Designing a minibinder for a Chitinophaga response regulator receiver domain

The surface covered by the binder spans a helix, the neighbouring strand and nearby loops, along with part of the helix near the target's C-terminus. Phenylalanine and methionine side chains make its middle hydrophobic, while charged residues lie around the rim. The target is a response regulator receiver domain-containing protein from Chitinophaga, and the binder is a 72-residue miniprotein with three helices.

Target sequence: MHKRTIMMIDDDADDRQLFCDALQEVAPGTHALVFESGVEALSRLQDNTVSVPDYIFLDINMPLMNGKECLSALKKIAHLKLTQIIMLSTSAMREDFNESMELGAQFFMTKPSSFTDLCENIRNVLENKFKHMLRN

Starting binder sequence: MEELKKELEEIKEILEKEKNEITIIQGLMIANALVKEYYLETEPSLSSSEINKKALKEFKEVFKELYNKYLK

Computed backbone of the complex, before any changes:
Amino acid sequence: MHKRTIMMIDDDADDRQLFCDALQEVAPGTHALVFESGVEALSRLQDNTVSVPDYIFLDINMPLMNGKECLSALKKIAHLKLTQIIMLSTSAMREDFNESMELGAQFFMTKPSSFTDLCENIRNVLENKFKHMLRN
Amino acid sequence: MEELKKELEEIKEILEKEKNEITIIQGLMIANALVKEYYLETEPSLSSSEINKKALKEFKEVFKELYNKYLK
């Protein structure tokens, strides 16, 4: 029985709460870890004080260490080799997509405007249904 | 490898018909991720950096025109 560990890194408390609510709705059996900064998350992952996450949802727009800087640092951590990193942004900018892909992110999505859409997006990610997100 | 190539061609055909730029770009990221997952499974001795670079190279070869148009 595989209990997945899902990490969320986002400086916005409302977004963190919405994510936790959505995760409870779509995957209540998962272990959720939330951090308000990339610096804190990196510290815990580097010294192994938290479980190795299966997924990291990483906000791109954070004040002290932006998400792309955090992504670059995360990809250098050897025990996160199998961790899927999903970038989140309030806006869809071409440069952000390309840089995130070059840095090794698994996927990039815009933050949805509704709770229902957030749940569906998280469900698709966790069920490896990325291809279904290309539907007509 | 042949299953991967077939799946990538299916995605490419879908994206060539798609008009929404964001959807096209997300599809390109999905294609790259599929190549990365393939190498994670078949080349477990490679580092994360090596797999990422190898997957990007394969992805860019298959999706050359779409990558140049939408991501470059």

Every structure and every effect on binding described here is a computed estimate, and none has been measured. Each variant is made from and compared with the template, meaning the best design so far. Replacements are always in the binder.

1. Problem: Rank I25S+N32M against the starting template: which binds the target more strongly? Solution: Neither; they are predicted to be about equivalent. In binder helix 2, the small, polar Ser25 still touches target Phe97 as isoleucine does, and Met32 takes over asparagine's contact with target Met101. Binder Tyr67 and Leu71 also reach target Asn98 and Phe97, respectively, without evident benefit. The template stays.

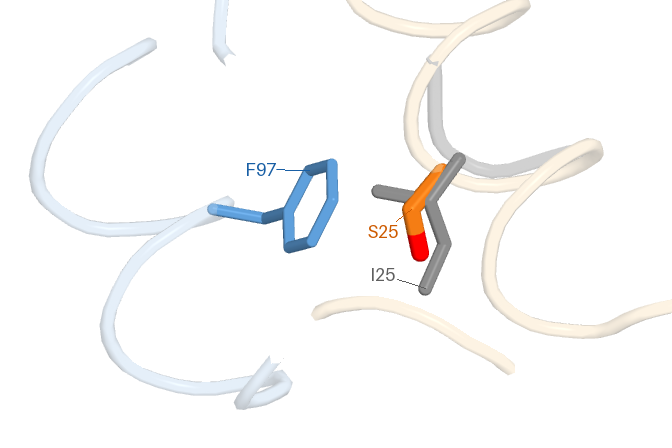
I25S beside target Phe97, with the old side chain gray, the new one orange and the target's residues blue. In every panel, a dashed line is a polar contact in that particular model; a bond that most other predictions lack is treated as absent in the text.

2. Problem: Is binding enhanced by Q26Y? Solution: No, predicted binding is essentially unaltered. Gln26, in binder helix 2, lies against target Phe97 and Phe107 and hydrogen-bonds to the backbone of Phe108. Tyrosine keeps both aromatic neighbours, adds target Met109 and bonds to the backbone of Thr110 instead, while binder Lys69 loses its backbone bond to target Arg94. The gains and losses may cancel, and Gln26 stays.

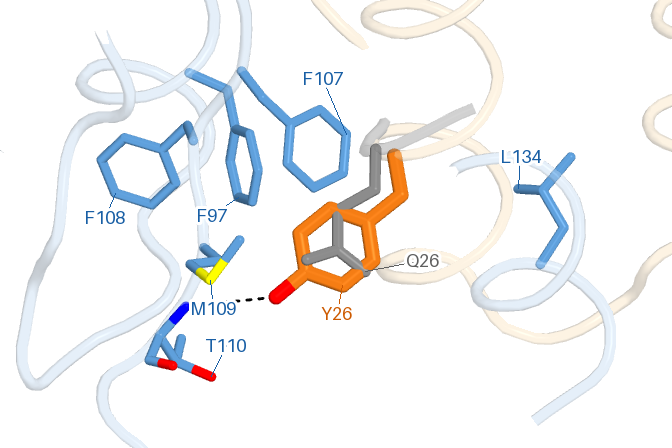
Q26Y with target Phe97, Phe107, Phe108, Met109 and Thr110.

3. Problem: How is binding affected by E7K? Solution: Hardly at all, according to the prediction. Glu7, in binder helix 1, forms a salt bridge with target Lys131, whereas the positively charged lysine finds no steady partner. This bridge seems dispensable, perhaps because binder Glu10 pairs with the same target residue. The template keeps Glu7.

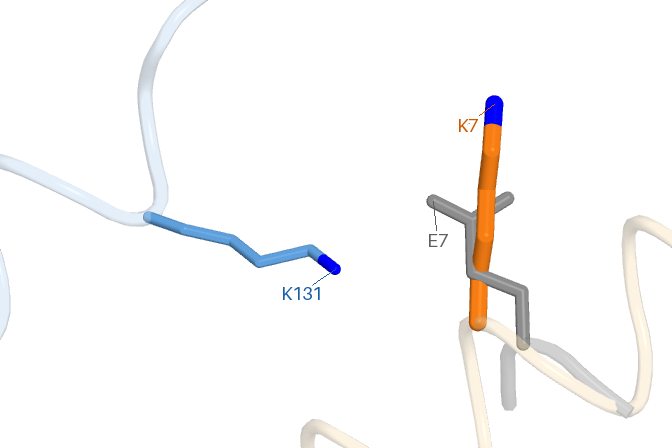
E7K near target Lys131.

4. Problem: Does K36I weaken or strengthen binding? Solution: Neither; modelled binding holds steady. Lys36, in binder helix 2, hydrogen-bonds to the backbone of target Gly104 but sits near the like charge of target Lys75. Isoleucine makes no lasting contact, and binder Asn52 also loses its bond to the backbone of target Glu102. Relief from repulsion may offset the lost bonds. Lys36 is retained.

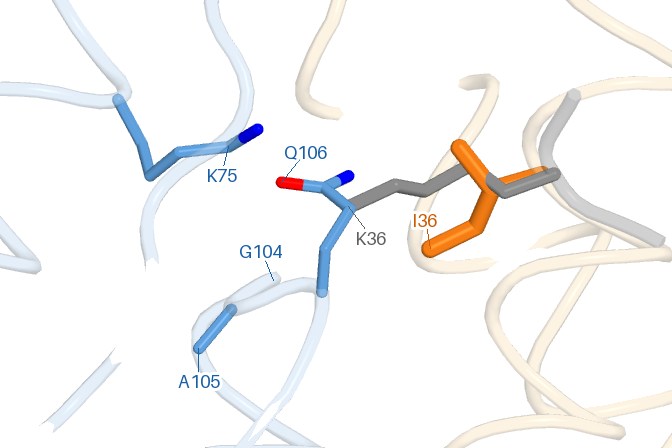
K36I with target Lys75, Gly104, Ala105 and Gln106.

5. Problem: Which binds more strongly, S48W+Y70E or the template? Solution: The template, by a large predicted margin, so it stays. In binder helix 3, Ser48 only grazes target Lys75 and Lys81, and the backbone of Tyr70 hydrogen-bonds to target Arg94. The variant cannot be placed reliably on the target, leaving its contacts unknown. A bulky tryptophan might crowd the rim, but its effect cannot be separated from that of the new negative charge.

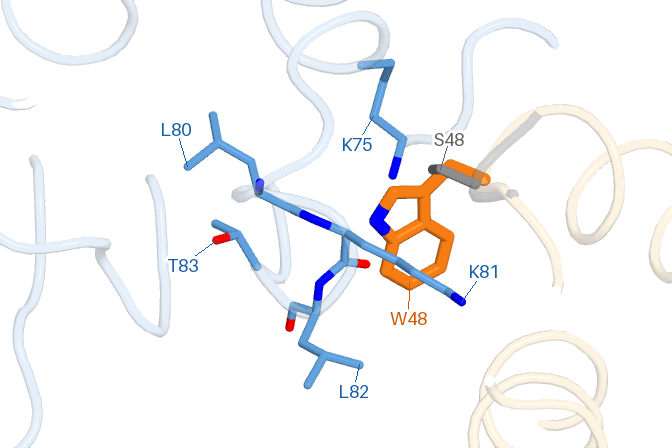
S48W near target Lys75 and Lys81, with the variant laid onto the template's pose.

6. Problem: Is binding enhanced by M29F? Solution: Yes, it is predicted to be enhanced. Met29, in binder helix 2, rests among target Phe97, Met101, Phe107 and Phe108. Phenylalanine keeps these neighbours and also reaches Ser100 and Ala105, suggesting that a broad, rigid ring fills this hydrophobic site more fully. Target Phe97 meanwhile loses contact with binder Gln26 and gains binder Leu71. This variant becomes the template.

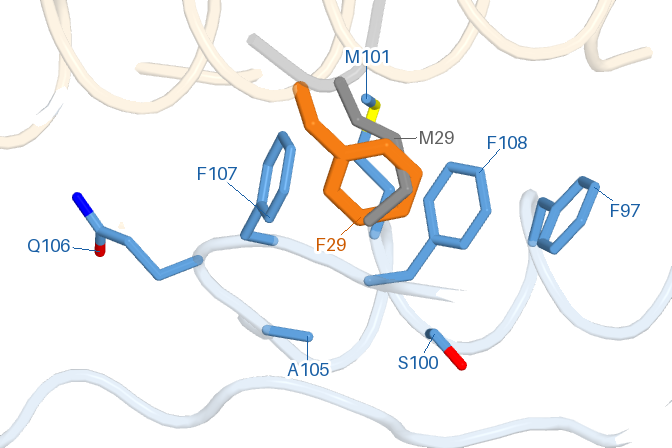
M29F among target Phe97, Ser100, Met101, Ala105, Phe107 and Phe108.

7. Problem: How is binding affected by A33S+E37D? Solution: Positively, in the prediction. Both positions in binder helix 2 face target Gln106. Ser33 preserves alanine's contact and adds a hydrogen bond to that residue's backbone, while Asp37 hydrogen-bonds to the glutamine, which Glu37 only brushes in the template. Other contacts shift, with binder Phe29 now meeting Gln106 and binder Tyr67 losing a bond to target Glu102. Short polar side chains seem to suit this spot, though neither replacement can be credited alone. Both are carried forward.

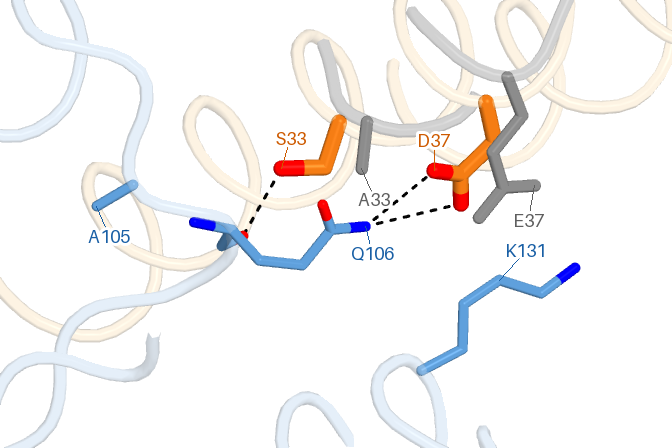
A33S+E37D with target Ala105, Gln106 and Lys131.

8. Problem: Does N52H weaken or strengthen binding? Solution: It weakens predicted binding. In binder helix 3, histidine keeps asparagine's hydrogen bond to the backbone of target Glu102 and also presses against Glu102 and Gly104. Despite some gains elsewhere, hydrogen bonds disappear between binder Lys36 and the backbone of target Ala105, and between binder Ser48 and target Lys75. The larger ring may nudge its neighbours out of place. Asn52 stays.

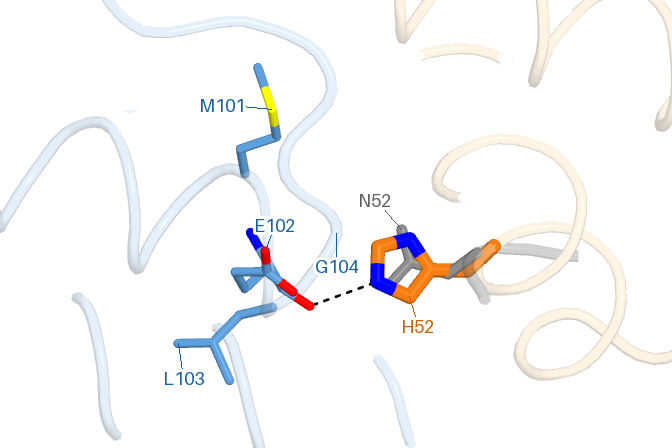
N52H beside target Met101, Glu102, Leu103 and Gly104.

9. Problem: Rank S48A against the template: which binds more strongly? Solution: Neither; their computed binding is much the same. Removing the hydroxyl from this helix 3 residue exchanges a hydrogen bond to target Lys75 for a nonpolar contact with target Lys81. Either small side chain appears acceptable, and the template keeps serine.

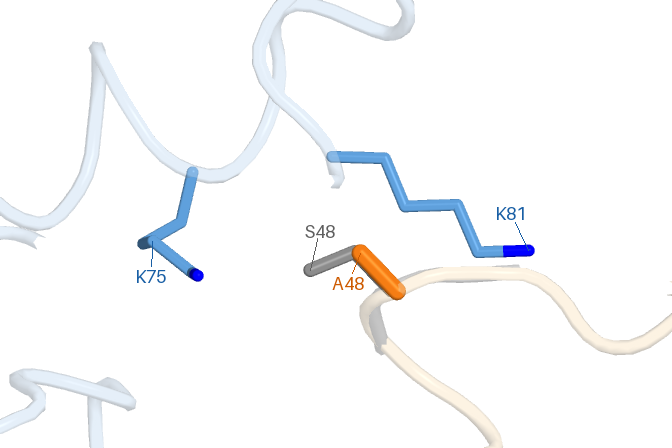
S48A with target Lys75 and Lys81.

10. Problem: Is binding enhanced by I30T? Solution: No, it is predicted to be diminished. Ile30, in binder helix 2, nestles against target Phe107, Phe130 and Leu134, of which threonine retains only Phe130. Binder Thr23 also parts from target Leu134, and binder Gln26 from target Phe107. A smaller, more polar side chain probably covers this oily patch poorly, and Ile30 remains.

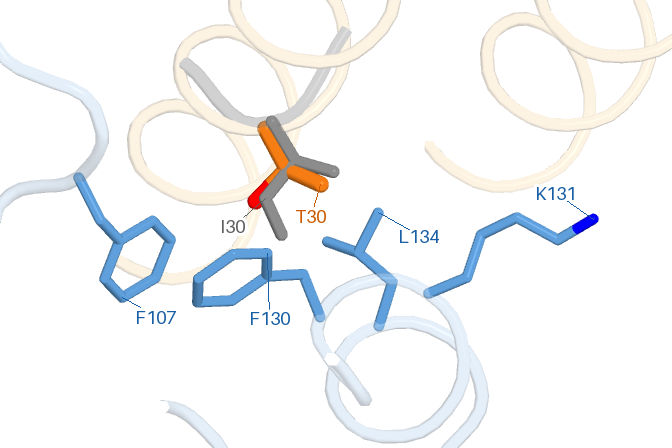
I30T facing target Phe107, Phe130 and Leu134.

11. Problem: How is binding affected by Y70N? Solution: No real change is predicted. Near the end of binder helix 3, both tyrosine and asparagine hydrogen-bond to target Arg94 through their backbone, which may be why the ring is expendable. An added contact between binder Tyr67 and target Asn98 brings no clear advantage. The template is unchanged.

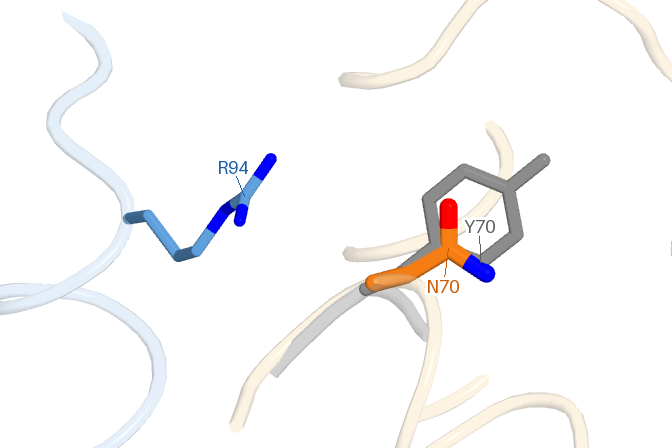
Y70N near target Arg94.

12. Problem: Does I25L weaken or strengthen binding? Solution: It strengthens modelled binding. In binder helix 2, leucine keeps isoleucine's contact with target Phe97 and also leans on target Arg94, although the backbone of binder Tyr70 loses its bond to that arginine. Moving the side-chain branch farther from the backbone may let it reach the hydrocarbon part of the arginine. Leu25 joins the template.

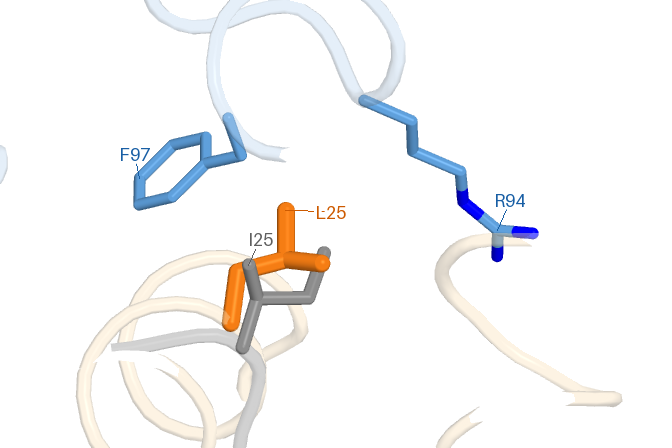
I25L beside target Arg94 and Phe97.

13. Problem: Which binds more strongly, S33L+F59M or the template? Solution: The template is predicted to bind far more strongly, and it stays. In binder helix 2, Leu33 touches target Gln106 and Phe130 but lacks the hydroxyl with which serine bonds to the Gln106 backbone. In helix 3, Met59 loses phenylalanine's contact with target Met101. Salt bridges from binder Glu10 to target Lys131 and from binder Lys60 to target Glu102 also vanish. Either replacement, or both, could be responsible.

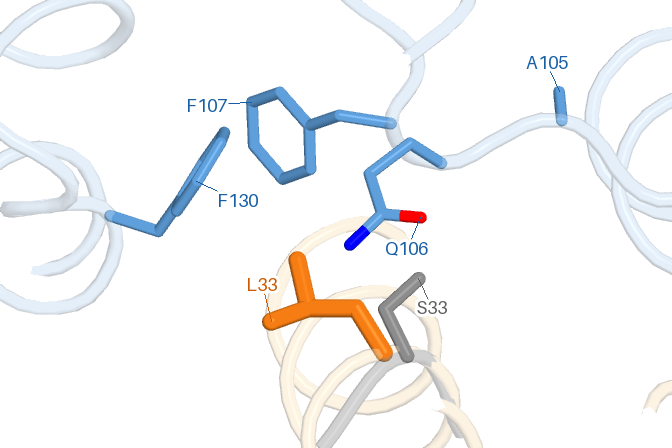
S33L with target Ala105, Gln106, Phe107 and Phe130.

14. Problem: Is binding enhanced by D37P? Solution: No, predicted binding is greatly diminished. Binder Asp37 hydrogen-bonds to target Gln106, whereas proline has no stable contact with the target. Proline also lacks the backbone NH that a helix uses, so it may distort helix 2 in addition to removing the bond. The template keeps Asp37.

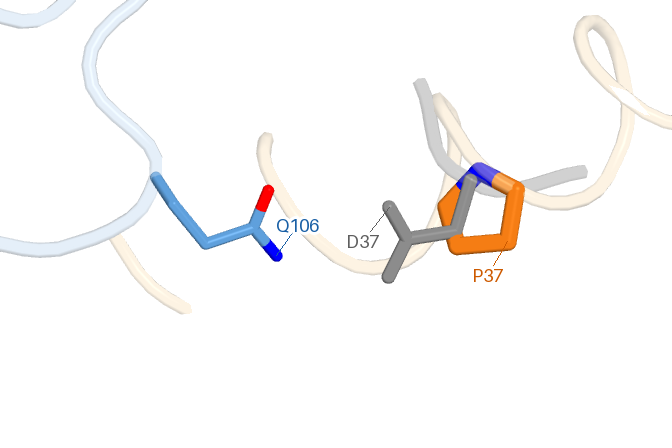
D37P near target Gln106.

15. Problem: How is binding affected by F59R? Solution: Negatively, and the computed loss is large. In binder helix 3, arginine still touches target Met101, but it puts a charge where phenylalanine offers a nonpolar ring. Binder Ser48 loses its hydrogen bond to target Lys75, and binder Lys60 its salt bridge to target Glu102. The cost of partly burying a charge is a plausible explanation. Phe59 is retained.

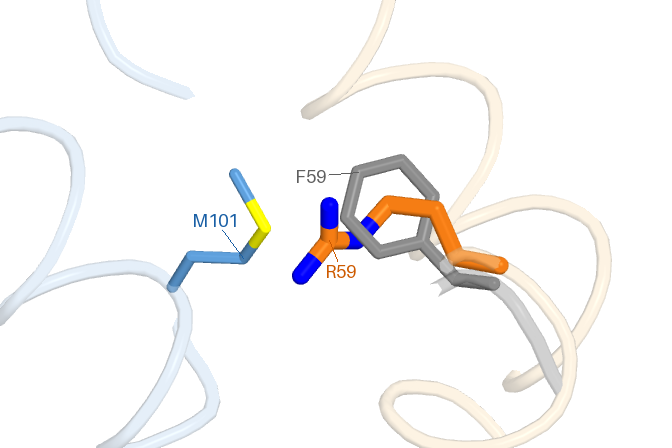
F59R beside target Met101.

16. Problem: Does F29L+K60Y weaken or strengthen binding? Solution: It is predicted to weaken binding greatly. In binder helix 2, Leu29 holds on to target Met101, Phe107 and Phe108 but no longer reaches Phe97, Ser100, Ala105 or Gln106. In helix 3, Tyr60 gives up lysine's salt bridge to target Glu102 and finds no steady substitute. An underfilled centre and a missing charge pair may both contribute, in unknown proportions. Neither replacement is kept.

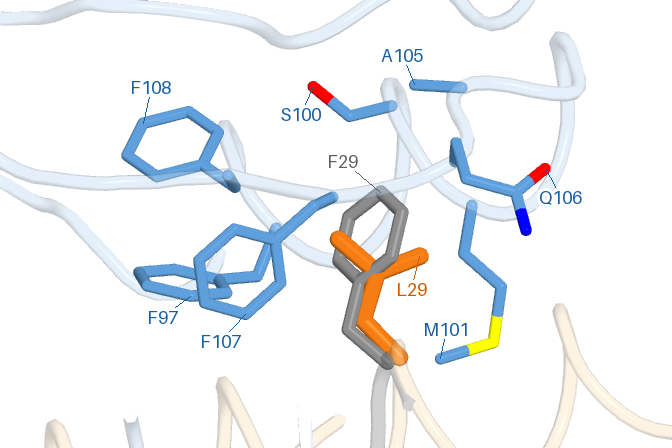
F29L among target Phe97, Met101, Ala105, Phe107 and Phe108.

17. Problem: Rank N52T against the template: which binds more strongly? Solution: Neither; they look equivalent in the prediction. Threonine, in binder helix 3, loses asparagine's bond to the backbone of target Glu102 and merely skims the stretch from Met101 to Gly104. Since histidine keeps that bond yet fares worse, modest size may matter more here than the bond does. Asn52 stays.

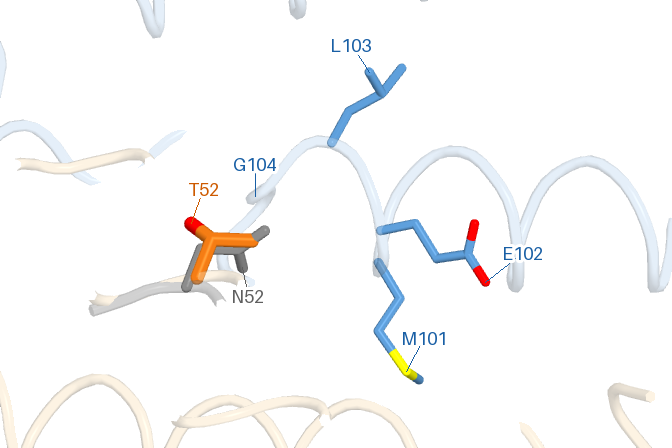
N52T with target Met101, Glu102, Leu103 and Gly104.

18. Problem: Is binding enhanced by Y70F? Solution: No, it is expected to be essentially unaltered. In this template, binder Tyr70 has only a glancing contact with target Arg94, and the same holds for phenylalanine. The hydroxyl seems to contribute little at this end of helix 3, and the template keeps tyrosine.

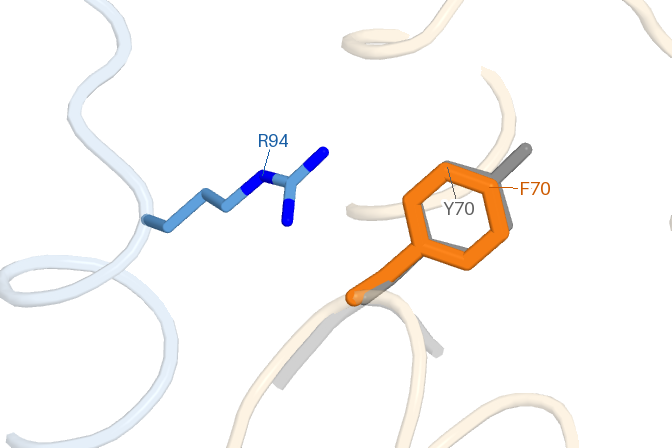
Y70F beside target Arg94.

The best design overall carries I25L+M29F+A33S+E37D, all in helix 2. It is predicted to bind far better than the starting design, and its interface is modelled with confidence.

Final binder sequence: MEELKKELEEIKEILEKEKNEITILQGLFIANSLVKDYYLETEPSLSSSEINKKALKEFKEVFKELYNKYLK

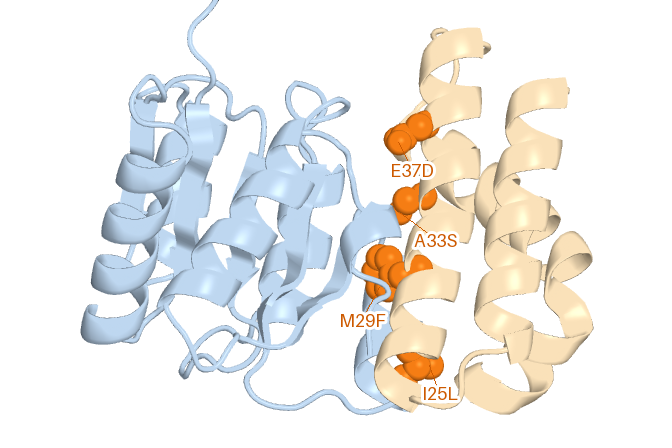
The whole final complex, with the target pale blue, the binder pale orange and the side chains that differ from the start as orange spheres.

The predictions favor a binder whose second helix covers the target's hydrophobic middle with well-fitted nonpolar side chains. That means phenylalanine at binder position 29 among target Phe97, Met101, Phe107 and Phe108, isoleucine at 30 against target Phe107, Phe130 and Leu134, and leucine at 25 spanning target Arg94 and Phe97. From helix 3, phenylalanine is the favored residue at 59, against target Met101. Beside this core, the preference is for short hydrogen-bonding side chains, with binder Ser33 and Asp37 together engaging target Gln106.

The rim appears more forgiving, as binder positions 7, 36, 48, 52 and 70 each accept at least one replacement with little predicted effect, as does position 26 nearer the centre. The predictions argue against threonine at 30, proline at 37, histidine at 52 and arginine at 59. They also strongly disfavor S48W+Y70E, S33L+F59M and F29L+K60Y, although those warnings apply to the pairs and cannot be assigned to either member alone.